# A nanobody against an acyl carrier protein

A methionine lies on a helix crowded with glutamates and aspartates, a greasy patch amid negative charge. It marks the site this nanobody addresses on its target, an acyl carrier protein from Planctomycetota. All structures and binding effects described here are computed, and none has been measured.

Target sequence: MSEPLPDAEIEAKVVEAIADQLGIPKSDVTPTSEFNAICDSLDKAELMMEFEDLFEISITDDSATKLTTVSDAVRYIQRTMKES

Starting nanobody: DVQLQASGGGSVQAGGSLRLSCVASQNLPDRYLKGWYRQVPGSQRERVALIRNGRIYYAGSVEGRFTISRDNAKNSIYLQMNNLKPEDSAVYYCRAKLGGDYWGQGTQVTVSS

Modelled complex:
């Protein structure tokens, strides 16, 4: 049994970007990790801009405020890329 | 490659103002992540202000005092710095990123009390 490669690849890239930008180990970035717990609001804003660049998508401020956990962001990106 | 040239730094007394400019060698459409960062020797570079697609964010320590803007016709990014404090003293760097990640050479801001 396998998961779709595009979805798993998106998750891996999200985790890597977060770990790199915040200077923390990838193992500290889990699906339930909350952005407000691991970074401040300016960090989160820059992360959203990084995701827009990395995945060539748009993340409005309204959408960004709804992304509480890493899993929320991964699912949002996955859905948004499928709709493009 | 995009080349960024930062300018406008200098020495000013607390309460004063400075306007930083960053000129790019080519057009920087609004989908570029554009920003100003600052660094004091021996410390990590910190985010000051970010702009992308009309969305603007500031560090809490500068909100209400600093304004980031851009003029795409002049390939320029600006930082208006009002009510300056000694703790704002740093080298300020501009950045532009869209796939490629480009940094200016820095401009020194020194605020004396």
């Amino acid at each position: 049994m396998s998961e779709p490669l595009p979805d798993a690849e998106i998750e891996a890239k999200v985790v890597e970007a977060i770990a790199d930008q915040l200077g923390i180990p990838k193992s500290d970035v889990t699906p339930t990790s909350e952005f407000n717990a691991i970074c401040d609001s300016l960090d989160k804003a820059e992360l959203m801009m990084e995701f827009e660049d990395l995945f060539e998508i748009s993340i409005t401020d309204d959408s960004a405020t709804k992304l509480t956990t890493v899993s929320d962001a991964v699912r949002y990106i996955q859905r948004t890329m499928k709709e493009s | 490659d995009v080349q960024l040239q930062a300018s406008g730094g200098g020495s000013v007394q607390a309460g004063g103002s400075l306007r930083l400019s960053c000129v790019a060698s080519q057009n920087l459409p609004d989908r570029y992540l554009k920003g100003w960062y600052r660094q004091v020797p021996g410390s990590q570079r910190e985010r000051v202000a970010l702009i992308r697609n009309g969305r603007i964010y500031y560090a809490g320590s500068v909100e209400g005092r600093f304004t980031i803007s851009r003029d795409n016709a002049k390939n320029s990014i600006y930082l208006q710095m009002n009510n300056l404090k000694p703790e704002d003293s740093a080298v300020y760097y501009c950045r532009a990123k869209l796939g490629g990640d480009y940094w200016g050479q820095g401009t020194q801001v020194t605020v004396s009390s």

Numbering runs sequentially along each chain rather than following an antibody scheme. At the outset, the binder's L33, L50 and Y57 gather around that methionine, M49, while its R47, R52, R55, R95 and K97 pair with the surrounding carboxylates. Every replacement is made in the binder, and each variant is compared with the incumbent, the best design so far.

## L50I/R55N

L50I/R55N comes out far behind in the prediction. In CDR2, L50 lies against the target's L42, E46 and M49, while R55 forms a salt bridge with target E52, hydrogen-bonds to the I59 backbone and touches D61. The variant has no reliable placement. Altered branching or lost charge could each be responsible.

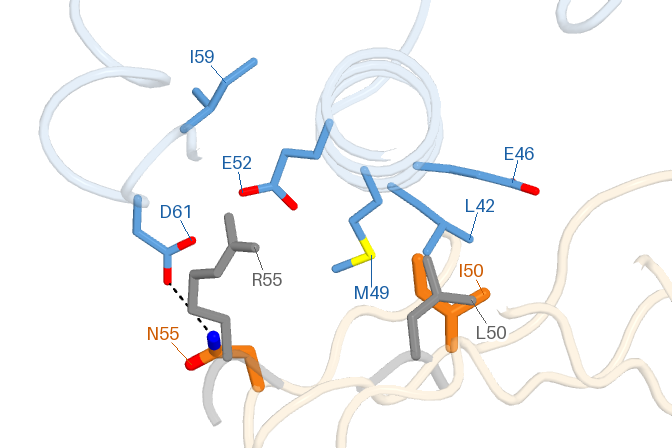
L50I/R55N near target L42, E46, M49, E52, I59 and D61, with old side chains gray, new ones orange and target residues blue. Each close-up shows one of several predicted models, with close polar atoms joined by dashes; the text counts only contacts that most of the models share.

## Y58R

Y58R is computed to be strongly unfavorable. This CDR2 tyrosine only grazes the target's L42, yet with arginine the complex cannot be modelled with confidence. So faint a contact does not explain the loss.

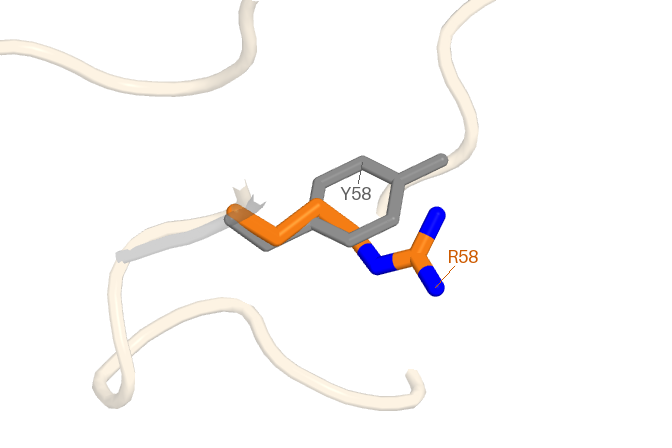
Y58R laid onto the earlier design's pose, with no target residue close enough to draw.

## G99A

With G99A, the modelled interaction gets much weaker. The CDR3 glycine hydrogen-bonds through its backbone to the target's D53, and the alanine variant finds no dependable binding mode. Perhaps the loop needs a conformation that glycine adopts most easily.

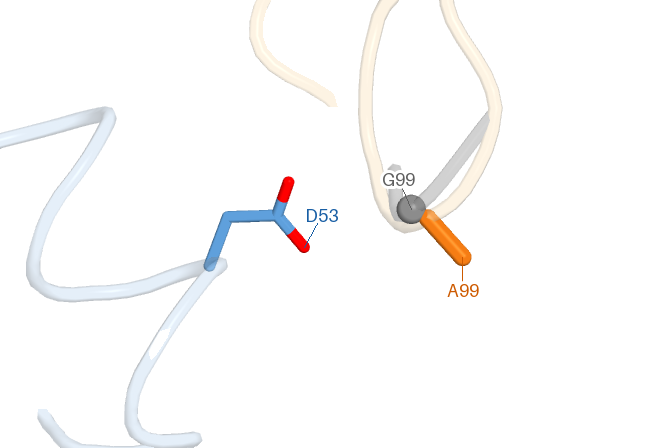
G99A laid onto the earlier design's pose, beside target D53.

## L33Y/L50I

L33Y/L50I falls far behind in the prediction. Both leucines, in CDR1 and CDR2, rest against the target's M49, and the variant's placement is uncertain. A bulky ring or a β-branched side chain may fit poorly around the methionine, but their effects cannot be separated.

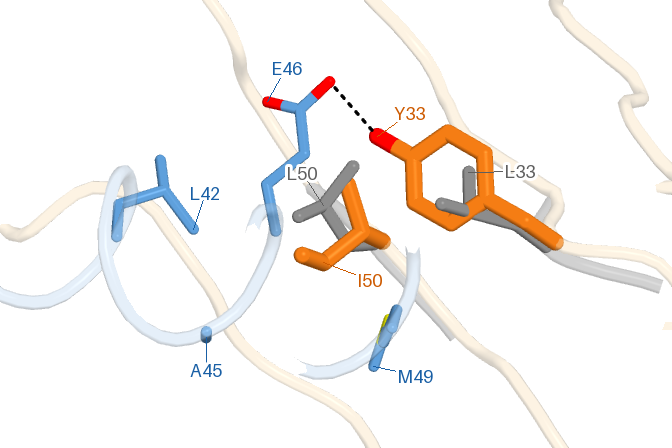
L33Y/L50I with target L42, A45, E46 and M49.

## Y58F

Y58F is computed to be unfavorable. Only a hydroxyl is removed from a ring that skims the target's L42, but confidence in the placement is lost. The tyrosine may serve the nanobody's own structure more than the interface.

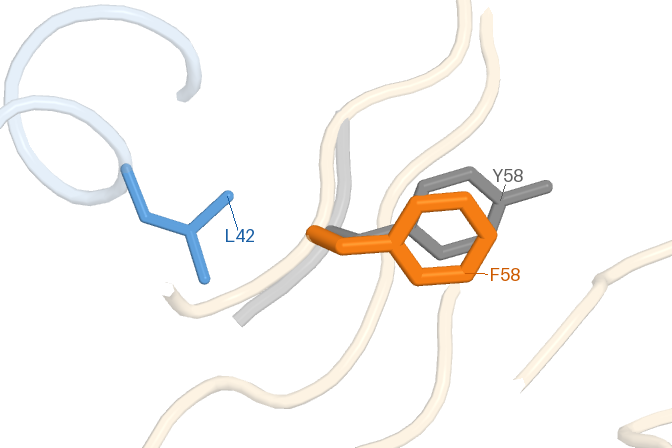
Y58F beside target L42.

## Y57H/L98Y

Y57H/L98Y comes out ahead in the prediction and becomes the incumbent. In CDR2, histidine keeps the tyrosine's contact with target A45 and its hydrogen bond to D61, but gives up M49. CDR3 position 98 just brushes the target's D53 before and after, and the binder's R55 loses its backbone hydrogen bond. A smaller polar ring may sit more comfortably between A45 and D61, though this pair alone cannot assign the credit.

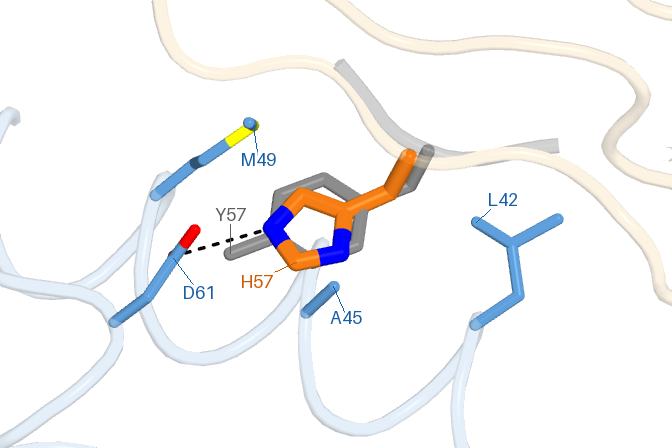
Y57H with target L42, A45, M49 and D61.

## Y58R again

On the new incumbent, Y58R makes the modelled interaction weaker. This time the complex can be placed, and arginine grazes the target's L42 just as tyrosine does. The added charge finds no acidic partner, and the contacts leave the preference for tyrosine unexplained.

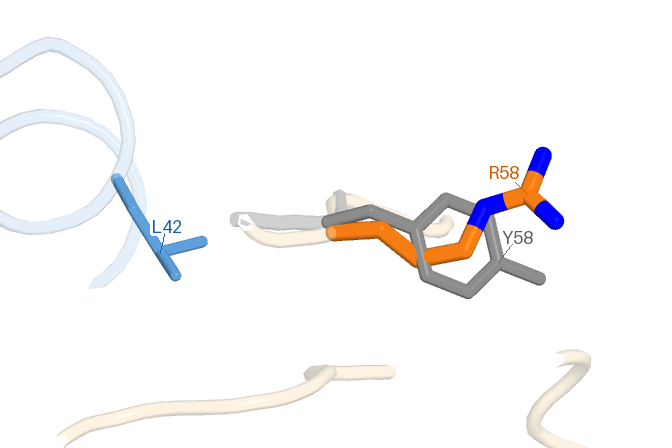
Y58R beside target L42.

## L33D/Y98H

The prediction puts L33D/Y98H far behind. Binder L33 touches the target's M49, whereas Y98 hardly reaches target D53, and the variant has no trustworthy placement. A carboxylate facing a methionine among glutamates is the likelier culprit, but the histidine may contribute.

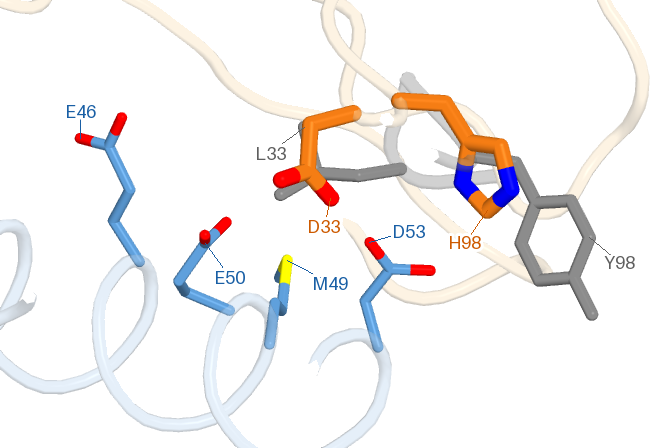
L33D/Y98H with target E46, M49, E50 and D53.

## G100R

G100R is computed to be favorable and is carried forward. Neither glycine nor arginine at this CDR3 position makes a lasting contact with the target. Longer-range attraction to the acidic surface, or a less floppy loop, could account for the gain.

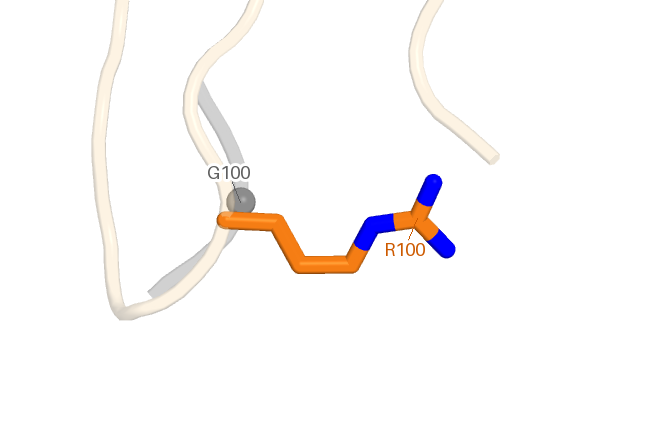
G100R, with no target residue close enough to draw.

## R95I

R95I comes out behind in the prediction. The CDR3 arginine forms salt bridges with the target's E46 and E50. Isoleucine can form neither, and touches target L42 instead as the nanobody shifts to a different pose. The double salt bridge probably helps fix the orientation.

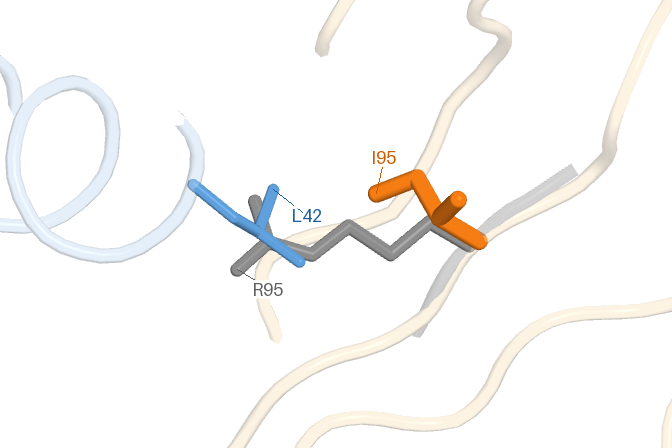
R95I beside target L42, with the old binder laid onto the new pose.

## G99Y

The modelled interaction gets much weaker with G99Y. Tyrosine keeps the backbone hydrogen bond to target D53, leans against D53 and E56, and hydrogen-bonds to E56. Meanwhile the binder's L33 loses a contact it has in the incumbent, with target E50. As with alanine, a side chain may strain the loop, at a cost the new contacts do not repay.

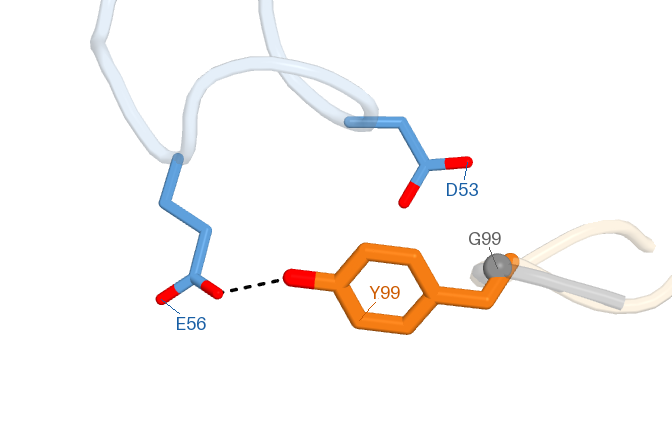
G99Y with target D53 and E56.

## L33I/A59D

L33I/A59D is computed to be strongly unfavorable. Isoleucine preserves the leucine's contacts with target M49 and E50. In CDR2, A59 only skims target L42, but aspartate brings a negative charge close to the target's D40. Repulsion is a plausible cause, although a poorer isoleucine fit cannot be excluded.

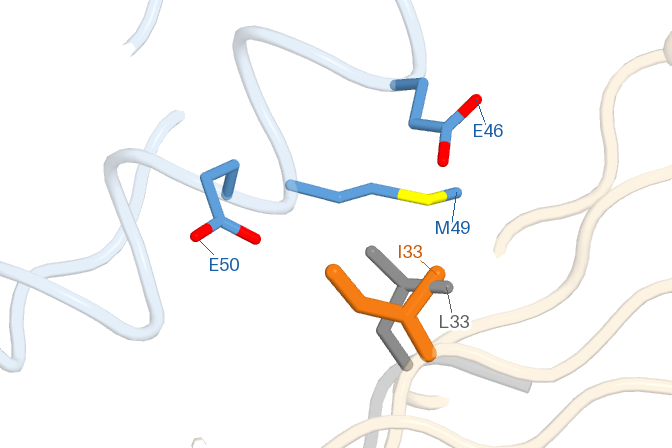
L33I with target E46, M49 and E50.

## I51L/R55N

I51L/R55N lands far behind in the prediction. CDR2 position 51 is marginal to the target's M49 with either side chain. Asparagine at 55 loses the salt bridge to target E52 and retains only glancing contact with M49 and D61. That lost pairing is the obvious suspect, though R55N is again accompanied by another replacement.

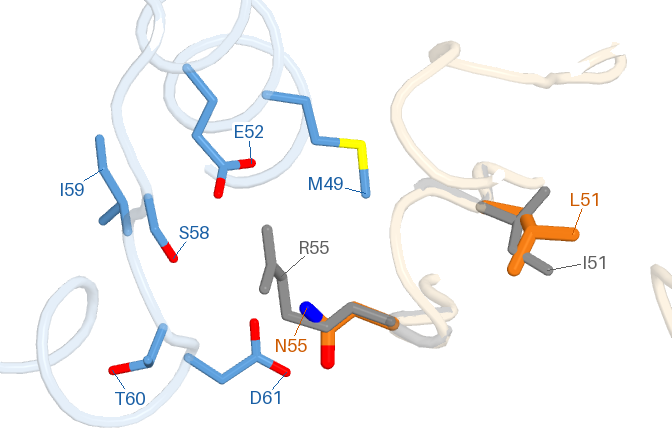
I51L/R55N with target M49, E52, I59 and D61.

## N53D

N53D makes the modelled interaction stronger and joins the incumbent. The binder's CDR2 asparagine has no persistent target contact, and the aspartate sits near the like-charged target E52. The contacts therefore do not explain the gain. Conceivably the aspartate helps organize its own loop, where R52 and R55 are neighbors.

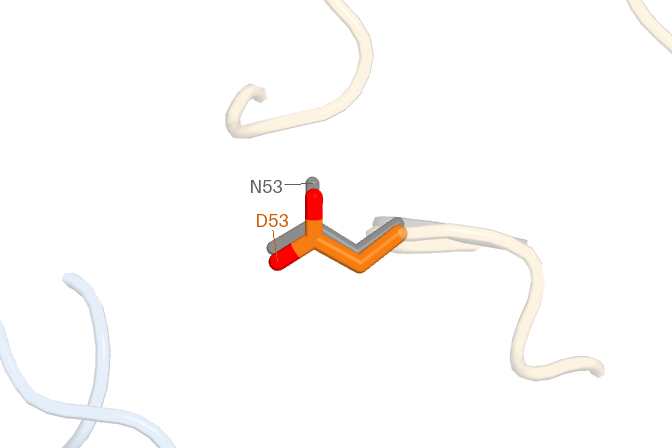
N53D, with no target residue close enough to draw.

## I56M/G99S

I56M/G99S is computed to be unfavorable. CDR2 position 56 has no regular target contact before or after. Serine keeps the backbone hydrogen bond to target D53, and the binder's K97 gains a salt bridge to that aspartate, one present at the start but absent from the incumbent. These contacts offer no reason for the loss.

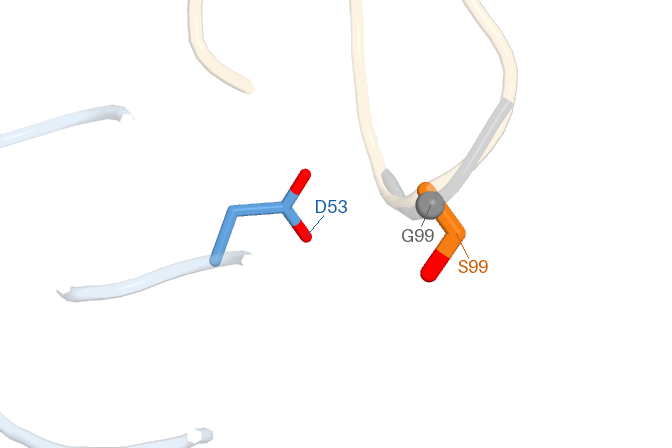
G99S from the I56M/G99S variant, beside target D53.

## G99S

Alone, G99S also comes out behind in the prediction, so I56M is not needed for a loss. The backbone hydrogen bond to target D53 survives, and the extra salt bridge from binder K97 reappears. Alanine, tyrosine and serine all trail glycine, which suggests that backbone freedom matters here.

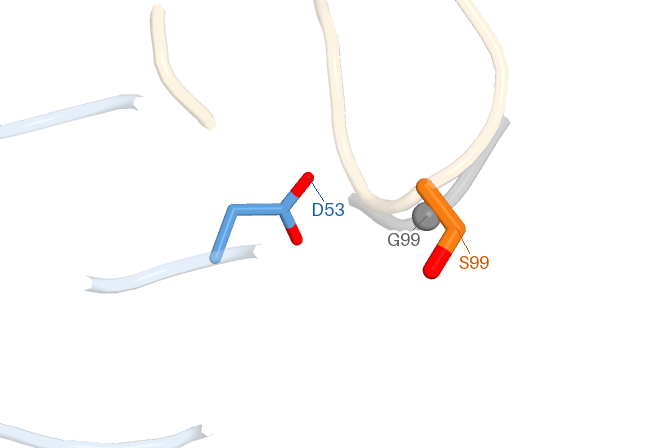
G99S beside target D53.

## H57Y

Reverting with H57Y makes the modelled interaction much weaker. Tyrosine keeps the contacts with target A45 and D61 and regains M49. Binder K97 picks up target D53, and binder D53 no longer lies near target E52, but binder R55 loses its contact with target D61. The larger ring may disturb CDR2 despite these apparent gains. This single replacement shows that the prediction prefers histidine, at least in this background.

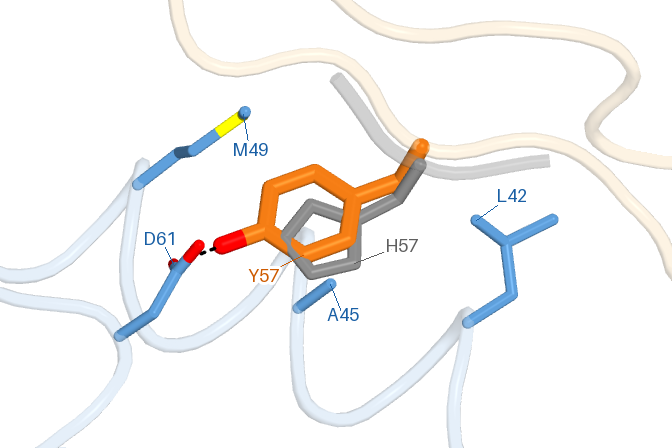
H57Y with target L42, A45, M49 and D61.

## K97H

K97H is computed to be unfavorable. The CDR3 lysine lies along the target's E50 and forms a salt bridge with it, whereas histidine touches and hydrogen-bonds to target D53. A shorter, mostly neutral side chain appears to be a poor substitute for that charge pair.

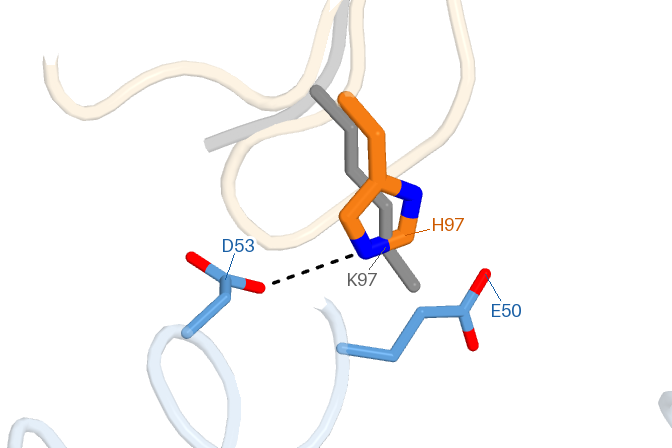
K97H with target E50 and D53.

## What this target wants from a binder

The best design carries N53D/Y57H/L98Y/G100R. It comes out far ahead of the start in the prediction, with a confidently modelled interface.

Final nanobody: DVQLQASGGGSVQAGGSLRLSCVASQNLPDRYLKGWYRQVPGSQRERVALIRDGRIHYAGSVEGRFTISRDNAKNSIYLQMNNLKPEDSAVYYCRAKYGRDYWGQGTQVTVSS

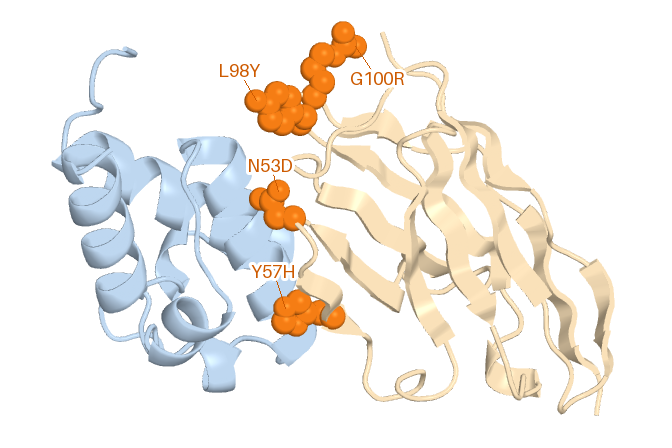
The final complex, with the target pale blue, the binder pale orange and side chains that differ from the start as orange spheres.

The predictions favor a compact hydrophobic center surrounded by long, positively charged side chains. Binder L33 and L50 cover the target's M49, and every variant that changes either loses, though always alongside a second replacement. Around them, binder R47 pairs with target D43 and E46, R95 with E46 and E50, K97 with E50, and R52 and R55 with E52. Hydrogen bonds run from binder Y37 to target E46 and from binder R31 to the target's I57 backbone.

The computed preferences also include histidine at binder position 57, between target A45 and D61, and glycine at 99, with its backbone bonded to target D53. At the margins they favor binder Y58, D53 and R100, for reasons that direct contacts do not reveal. Y98 is retained without ever being tested alone.

The predictions discourage removing the positive charges that pair with target glutamates, adding a side chain at binder position 99 and, more tentatively, placing a carboxylate against target M49 or near D40. Extra contacts alone are a poor guide, since several variants gain them and still come out behind.